The starting design was a 123-residue nanobody that lay along a strand and a neighboring helix of its target, the protein with UniProt accession O13800. All structures here were computer models, and the binding outcomes were predicted from them rather than measured.

Target sequence: MNQVTQFSGNSANLMLYWILKSYYSRFDRIMWIDTLGTFNPAALPLPCLEKTMLVRSFDAQGLKDAVDELESNLKSSEDQAYALCIDSFSNPIGLLMAQGNISFAHAFMMTLGRKCRILTRKFRLAVYLSTSLVYIKQLHLSKPALGNSWPFCLDHSYILEDQQHNKCLVHCNQSRKDLLGCSQLFLLLKGSFTHEYLTIDFYNGTPVSVSSKLHVSPSLYHSSTLNSPS

Starting nanobody: DVQLVESGGGLVQPGGSLRLSCAASGRTFSSYAVGWFRQAPGKEREFIGAITSSGSTEYYALSEYGRFTISRDNSKNTLYLQMNSLRPEDTAVYYCAARYGSRAIWYEDYDYWGQGTLVTVSS

This is the structural model for those sequences.
């Protein structure tokens, strides 16, 4: 719950919807920052929408302003739980970089990322964000956008690889194993803390949980031990 | 100072549409963040949506998203609320509000308020 989690790829926003659809009852308030104009309210149940504030912003300053307003509203955090969803974080940062001052854009990005992480430690706040992938031609692979310093702002990072037949493979890119909060996302990403994969099927743009065990055998044996150490 | 006047309210049937306007009189409307609120009989005033001074960022209470759209035209000093698929529970007095600065907020911490315009949704 008190963590910053990134999902990267063309289908990354579907994980944000799936998390909220599955867990909105655990949050008292939700903020969704839509930087692409693609938010789909039909993807969420009405009780989830009723506790959600939508922010539509197409530039980096608007993204920062929304996070600043969330901070102003985080009161008595030990009694209330909040979720912040950002779809996508990389788009407004990429637009800022394209304006030619990459040093400023990088500093802006890192300042905002550090703020999100500090807020998750100070308050009962979960942050979920989506980013694009960038292709690295020398390595013939795609990596999450935003460069080498950005992962220091994250607790978890997952890459979604689109497959044929509306399937998506979720690969764990980064996880801080010393954080017990990993177990709270375990049911969604079971078996993906290493190089193992969890296959997620999509129906009409909505992730549906299919057997997590098709290509991931170790999650079968002791996942309950990770989820309930008391 | 800025003075705000809402217009476009009236009686509409369920499923209908209405476009509210908020005309601002003042030298620099573009220096204000603006928002829409409503108050139904016997209820507290509630936030609908807001938009930053530049128009680059919009805020919505999500129970209304997809039906209501906020916009502004700084050349005409006007804020708009497009309301579609209206339901009887949308019956309320609708208020526009303005706050000096670029930041929109979703609370009632706005400096200037219009008198309101009544919207009635009834068959």

Numbering runs sequentially along each chain, without an antibody scheme, and every mutation is in the binder. Binder Glu58 and Tyr60 paired backbone to backbone with target strand residues Arg56 and Leu54. Framework residues Leu62 and Tyr65 covered a hydrophobic patch around target Phe39, while the CDR3 loop met the helix bearing target Asp65, Glu69 and Asn73. Each mutant was built on, and compared with, the incumbent, the best design so far.

## Mutant 1: Ser54Arg, Trp106Phe

Ser54Arg changed a CDR2 residue with no lasting contact, and Trp106Phe shrank a CDR3 ring resting on target Met31, Met53, Glu69 and Asn73. The pair was computed to be neutral and was not kept. Arg54 formed a salt bridge with target Asp65, while Phe106 left the methionines for target Ser72, so a gain and a loss may have cancelled.

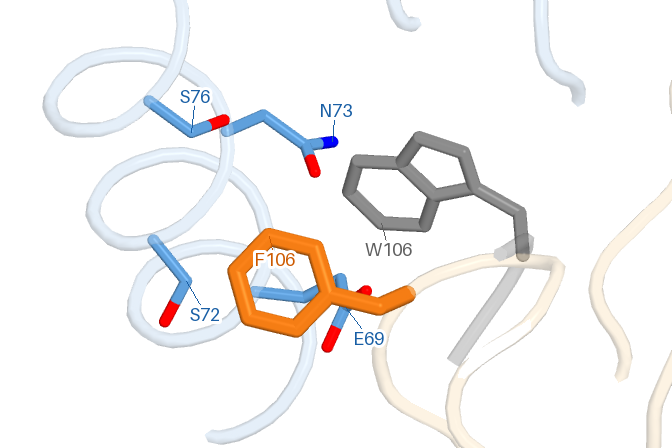
Trp106Phe, with the old binder laid onto the new pose, shows the old side chain in gray, the new in orange, and target Glu69, Ser72, Asn73 and Ser76 in blue. Here and below, any dashes link polar atoms that lie close in one sampled model; a bond that most other predictions lack is treated as absent in the text.

## Mutant 2: Ser54Arg, Leu62Phe, Tyr65Lys, Trp106Phe

The same pair was joined by Leu62Phe and Tyr65Lys, at framework positions that both touched target Phe39 and Leu54. Computed to be slightly favorable, this mutant became the incumbent. Phe62 lost a backbone hydrogen bond to target Thr52 but reached Pro41, and Lys65 moved to target Leu46. Arg54 again paired with target Asp65. The framework mutations apparently tipped the balance, perhaps because the new ring covered surface the tyrosine had vacated.

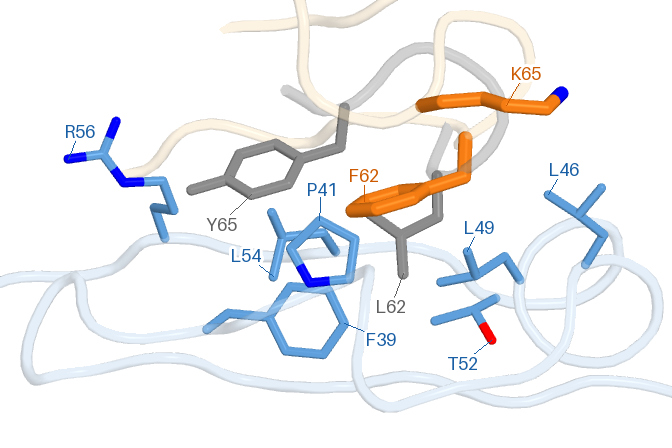
Leu62Phe and Tyr65Lys are shown with target Phe39, Pro41, Leu46, Leu49 and Leu54.

## Mutant 3: Phe62Leu, Glu64Val

Phe62Leu took that ring off target Phe39, Pro41, Leu49 and Leu54, and Glu64Val removed a framework charge with no regular partner. The result was computed to be unfavorable, and the incumbent stayed. Leu62 recovered the backbone bond to target Thr52, but packing on target Pro41 and Leu46 disappeared. Without a ring at binder position 62 or 65, the patch may have been poorly covered, though Val64 could also have contributed.

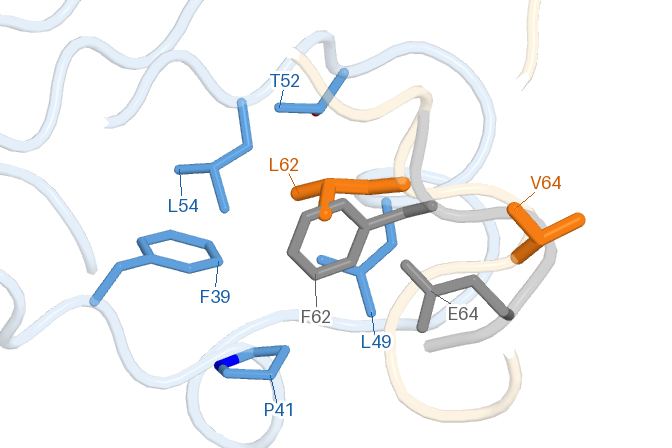
Phe62Leu and Glu64Val appear with target Phe39, Pro41, Leu49, Thr52 and Leu54.

## Mutant 4: Ser102Thr, Ala104Leu

In CDR3, Ser102Thr altered a residue without a stable contact, and Ala104Leu enlarged one that grazed target Glu69. The computed effect was negligible, so neither was retained. Leu104 hydrogen-bonded to target Glu69 through the backbone, but binder Phe62 slipped off target Phe39 and Pro41, possibly offsetting the gain.

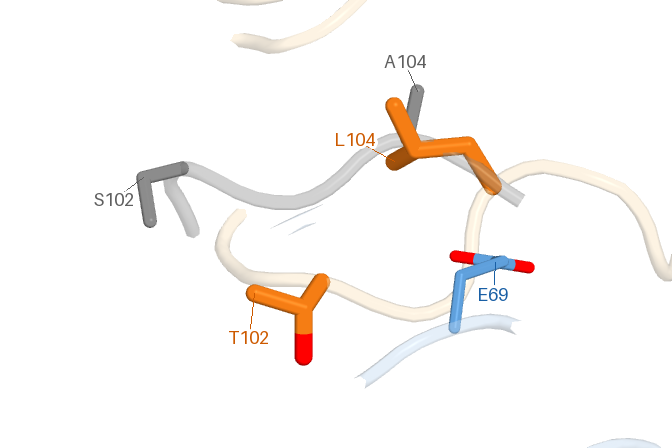
Ala104Leu and Ser102Thr are drawn beside target Glu69.

## Mutant 5: Arg103Ser

Arg103Ser removed a CDR3 side chain that lay against target Asp68 and formed a salt bridge with Glu69. It was computed to be neutral and was set aside. Ser103 hydrogen-bonded to the same glutamate. The salt bridge therefore seemed dispensable, as is common for charge pairs that compete with water.

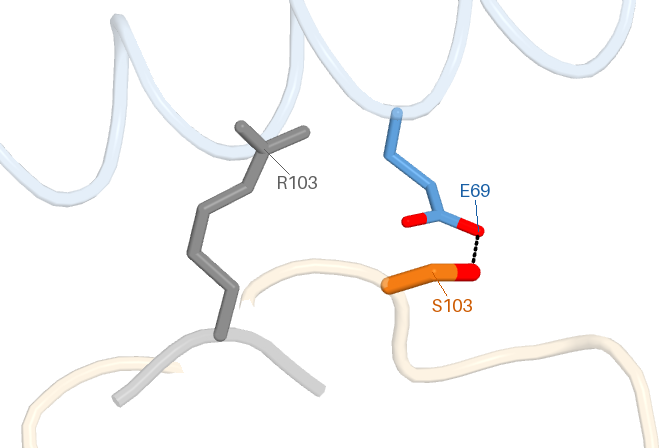
Arg103Ser is shown at target Glu69, with the old binder laid onto the new pose.

## Mutant 6: Ser56Asn, Phe62Val, Lys65Tyr, Ile105Met

Ser56Asn lengthened a CDR2 residue that skimmed target residues 56 to 59. Phe62Val and Lys65Tyr changed the residues on the target's Phe39 patch and Leu46, respectively, and Ile105Met changed one against target Glu69. Together they were computed to be slightly favorable and were carried forward.

Asn56 hydrogen-bonded to target Asp59 and the Phe58 backbone. Val62 restored the backbone bond to target Thr52, Tyr65 spread over target Phe39, Pro41, Leu54 and Arg56, and Met105 added a backbone bond to target Glu69. Longer backbone pairing plausibly helped, although no mutation was isolated.

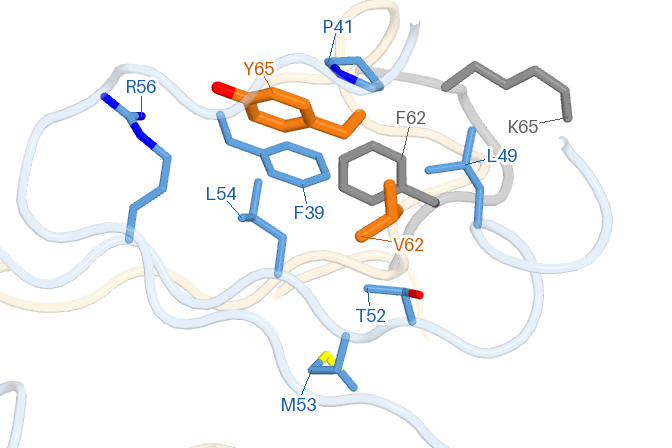
Phe62Val and Lys65Tyr appear with target Phe39, Pro41, Leu49, Thr52, Leu54 and Arg56.

## Mutant 7: Glu58Met, Arg103Asn, Met105Phe

Glu58Met and Arg103Asn replaced the salt-bridge partners of target Arg56 and Glu69, while Met105Phe altered another contact with that glutamate. This combination was computed to be unfavorable and was dropped. Met58 preserved the backbone pairing and Phe105 reached target Met53 and Asn73, but both bridges vanished and binder Val62 lost much of its packing. Since other mutants tolerated losing Arg103, Glu58Met was the likelier cause.

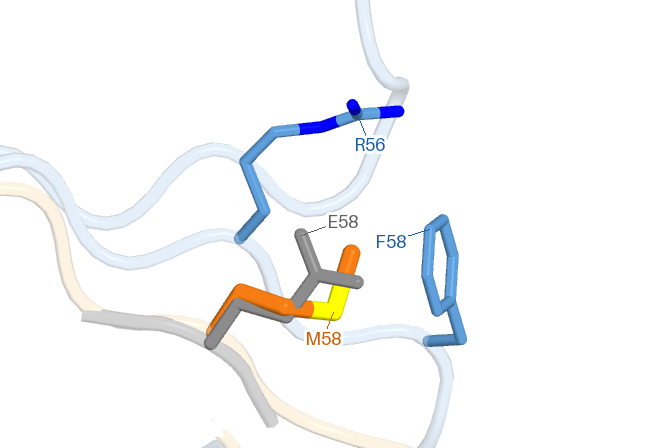
Glu58Met is drawn with target Arg56 and Phe58.

## Mutant 8: Tyr59Trp, Arg103Asn, Ala104Tyr

Tyr59Trp enlarged a CDR2 ring lying on target Met53 and Val55, and Arg103Asn and Ala104Tyr changed two partners of target Glu69. The mutant was computed to be level with the incumbent, which remained. Trp59 extended to target Met31, Ala66 and Glu69, whereas Asn103 and Tyr104 only brushed the glutamate. Broader packing may have compensated for the lost polar bonds.

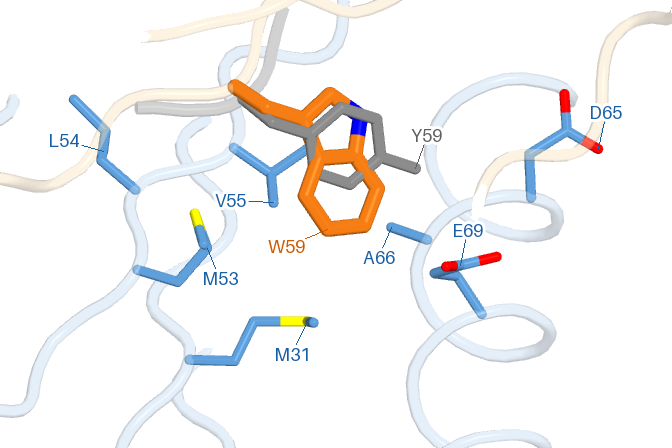
Tyr59Trp is shown among target Met31, Met53, Val55, Ala66 and Glu69.

## Mutant 9: Val62Leu, Met105Thr

Val62Leu added bulk against target Phe39, Leu49, Thr52 and Leu54, and Met105Thr shortened a side chain on target Glu69. No appreciable change was computed, and neither was adopted. Leu62 kept the valine's partners, while Thr105 hydrogen-bonded to the glutamate. With binder Tyr65 present, either aliphatic residue seemed adequate at position 62.

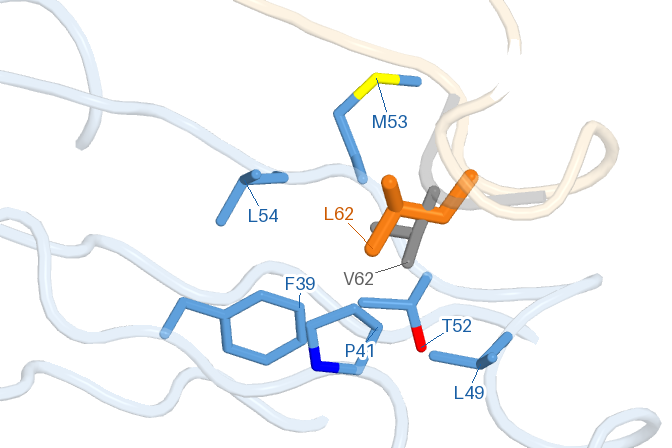
Val62Leu appears with target Phe39, Leu49, Thr52 and Leu54.

## Mutant 10: Tyr59Phe, Ala104Leu, Met105Phe

Tyr59Phe removed the hydroxyl from the ring on target Met53 and Val55. Ala104Leu and Met105Phe enlarged residues with backbone bonds to target Glu69. The set was computed to be neutral, leaving the incumbent in place. Phe59 shifted toward target Ala66 and Glu69, Leu104 leaned on that glutamate, and Phe105 took over target Met53. Binder Tyr65 lost target Pro41, so packing was perhaps merely redistributed.

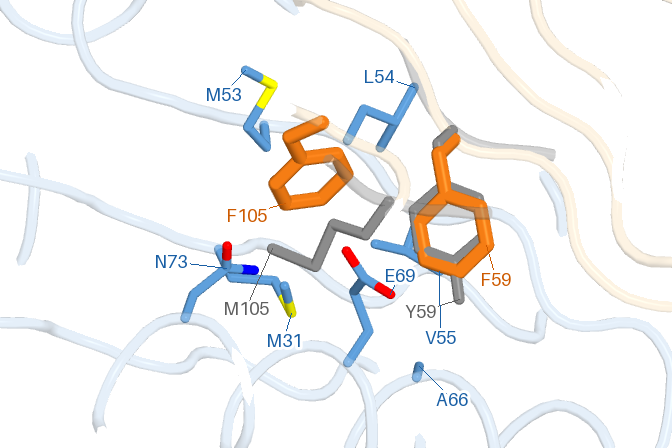
Tyr59Phe and Met105Phe are drawn with target Met31, Met53, Val55, Ala66, Glu69 and Asn73.

## Mutant 11: Tyr59Phe, Ala104Pro, Met105Thr

Tyr59Phe, again at target Met53 and Val55, came with Ala104Pro and Met105Thr at the two backbone links to target Glu69. The computed outcome was unfavorable, and the mutant was discarded. Thr105 hydrogen-bonded to the glutamate, but Pro104 hardly reached it. Proline has no backbone NH to donate and restricts loop shape, making it the main suspect, since the other two mutations had each appeared in neutral mutants.

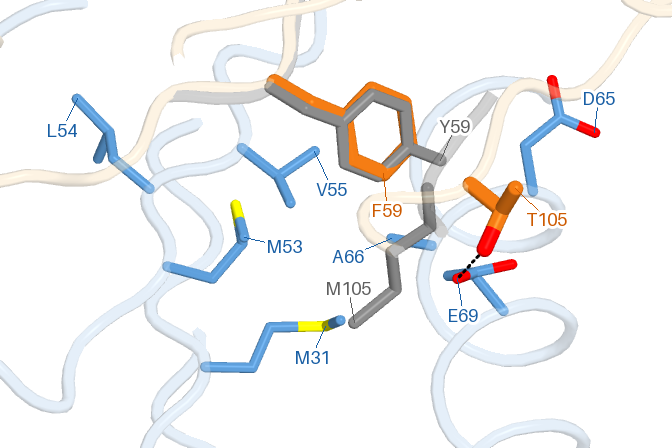
Tyr59Phe and Met105Thr are shown with target Met53, Val55, Ala66 and Glu69.

## Mutant 12: Arg27Phe, Tyr59Phe, Ala104Leu

Arg27Phe changed a CDR1 residue with no persistent contact, alongside Tyr59Phe at target Met53 and Val55 and Ala104Leu at target Glu69. This trio was computed to be favorable and gave the new incumbent.

Phe59 now spanned the target's strand and helix, holding Met53 and Val55 while adding Ala66 and Glu69. Leu104 added packing to its backbone bond, and binder Asn56 and Thr57 gained hydrogen bonds to target Asp65. That closer fit may explain the gain. However, mutant 10 shared two of these mutations, so adding Phe27 or keeping Met105 apparently mattered, and Phe27 had no steady contact to explain a role.

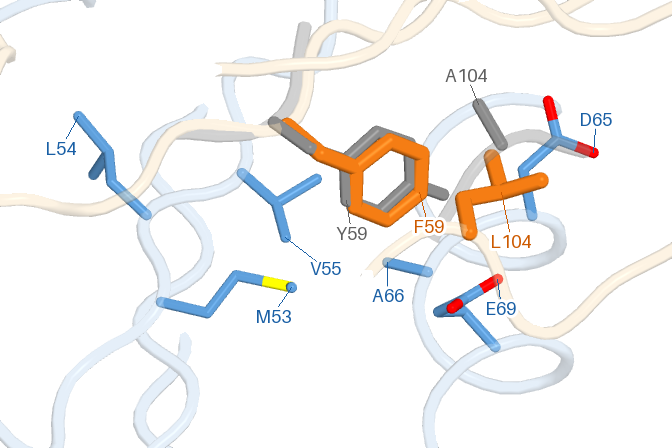
Tyr59Phe and Ala104Leu appear with target Met53, Val55, Asp65, Ala66 and Glu69.

## Mutant 13: Tyr65Phe, Phe106Tyr

Tyr65Phe took a hydroxyl from the ring on target Phe39, Pro41 and Leu54, and Phe106Tyr added one to a ring now against target Arg29. Computed to be neutral, the exchange was not kept. Phe65 traded target Pro41 for Arg56, and Tyr106 hydrogen-bonded to target Arg29. Neither hydroxyl appeared decisive.

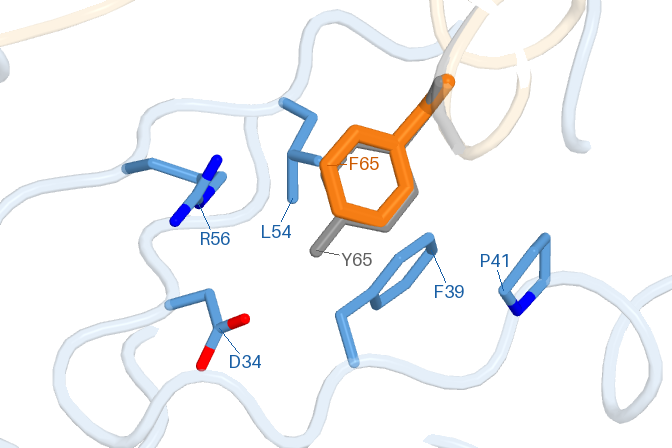
Tyr65Phe is drawn with target Asp34, Phe39, Pro41, Leu54 and Arg56.

## Mutant 14: Tyr65Trp, Met105Leu, Phe106Tyr

Tyr65Trp enlarged the ring on the target's Phe39 patch, while Met105Leu and Phe106Tyr changed residues touching target Met53 and Arg29. They were computed to make little difference, and the incumbent stood. Trp65 exchanged target Phe39 for Arg56, and Leu105 added target Glu69. Binder Asn56 and Thr57 lost their bonds to target Asp65, perhaps balanced by a salt bridge from binder Arg54 to target Asp59.

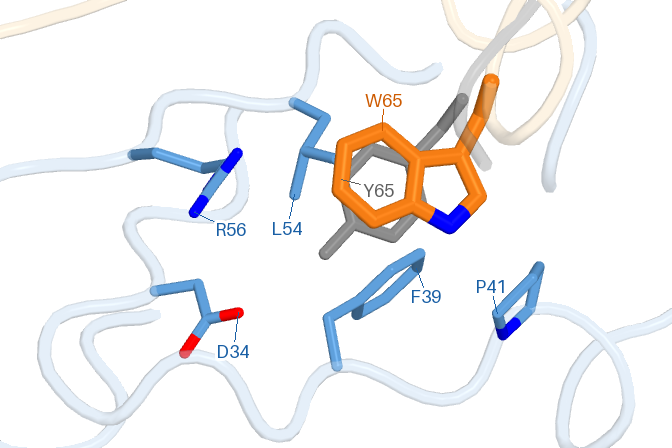
Tyr65Trp is shown with target Asp34, Phe39, Pro41, Leu54 and Arg56.

## Mutant 15: Asn56Ser, Thr57Leu

Asn56Ser shortened a hydrogen-bond partner of target Asp59 and Asp65, and Thr57Leu replaced a residue that touched target Gly62 and bonded to Asp65. The pair was computed to be unfavorable and went no further. Ser56 held only target Asp65, and Leu57 packed more widely, reaching target Val55 and Ala66, but made no hydrogen bond. Extra hydrophobic contact probably could not repay the cost of depriving carboxylates of their partners.

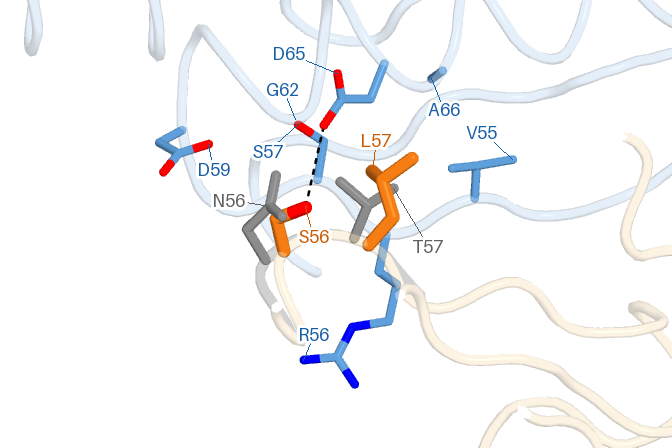
Thr57Leu and Asn56Ser appear with target Val55, Ser57, Asp59, Gly62, Asp65 and Ala66.

## Mutant 16: Arg99Lys, Ser102Thr

Arg99Lys changed a CDR3 residue lacking a stable contact, and Ser102Thr added a methyl group to one that lightly touched target Asp68, Glu69 and Ser72. The mutant was computed to be favorable and replaced the incumbent. Thr102 settled against both acids and hydrogen-bonded to target Ser72, while Lys99 remained unengaged. Threonine offered the visible explanation, but it had been part of neutral mutant 4, so an indirect effect of Lys99 remained possible.

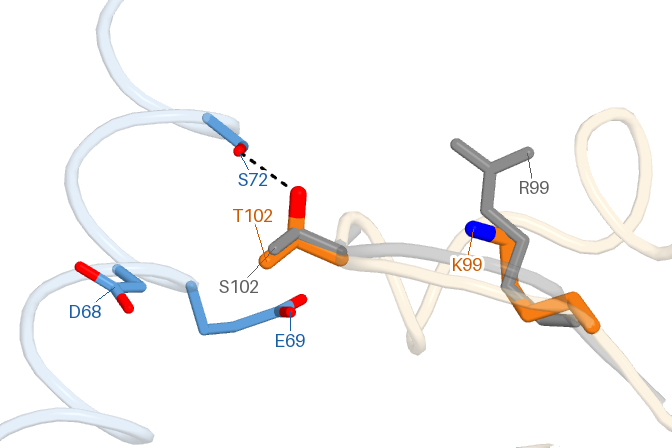
Ser102Thr and Arg99Lys are drawn with target Asp68, Glu69 and Ser72.

## Mutant 17: Phe59Tyr, Thr102Lys, Phe106Leu

Phe59Tyr returned a hydroxyl to the ring between target Val55 and Ala66, Thr102Lys replaced the partner of target Ser72, and Phe106Leu changed a residue grazing target Asn73. The three were computed to be unfavorable and were rejected. Lys102 gained a salt bridge to target Asp68 but lost the serine bond, Tyr59 left target Ala66, and binder Asn56 and Thr57 released target Asp65. A looser fit along the helix was the likely cost.

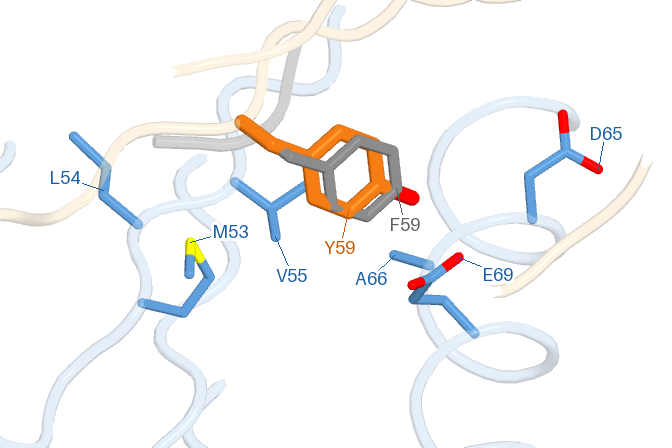
Phe59Tyr is shown with target Met53, Val55, Asp65, Ala66 and Glu69.

## The resulting design and the target's preferences

Mutant 16 was the best overall, computed to be far more favorable than the start, with a confidently predicted interface. It carried Arg27Phe, Ser54Arg, Ser56Asn, Tyr59Phe, Leu62Val, Arg99Lys, Ser102Thr, Ala104Leu, Ile105Met and Trp106Phe.

Final sequence: DVQLVESGGGLVQPGGSLRLSCAASGFTFSSYAVGWFRQAPGKEREFIGAITSRGNTEFYAVSEYGRFTISRDNSKNTLYLQMNSLRPEDTAVYYCAAKYGTRLMFYEDYDYWGQGTLVTVSS

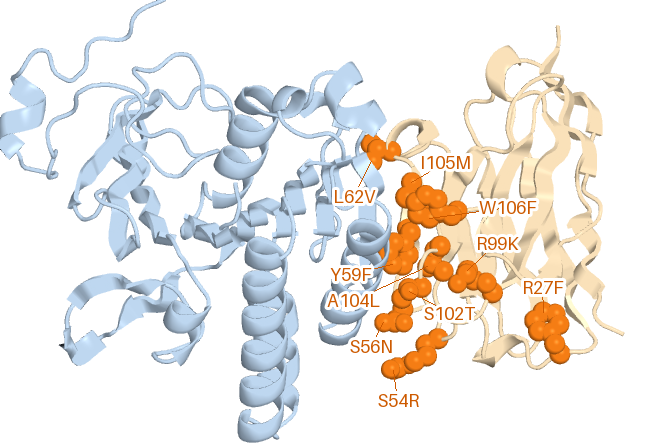
The whole final complex shows the target in pale blue, the binder in pale orange, and side chains that differ from the start as orange spheres.

The predictions favored a binder that paired with the target strand through its backbone at positions 58, 60 and 62, with Glu58 opposite target Arg56. The target's Phe39 patch suited valine or leucine at binder position 62 beside an aromatic residue at 65. Binder Phe59 linked strand and helix, although other rings were tolerated there.

Along the target's acidic surface, the predictions favored well-placed hydrogen bonds: binder Asn56 and Thr57 to target Asp65, Thr102 to target Ser72, and the CDR3 backbone, including Leu104, to target Glu69. A positive charge at binder position 103 appeared optional, and positions 105 and 106 accepted several side chains.

The changes to avoid, each inferred from combined mutations, were a bulky hydrophobe at binder position 57, loss of the acid at 58, lysine at 102, proline at 104, and leaving both 62 and 65 without an aromatic ring.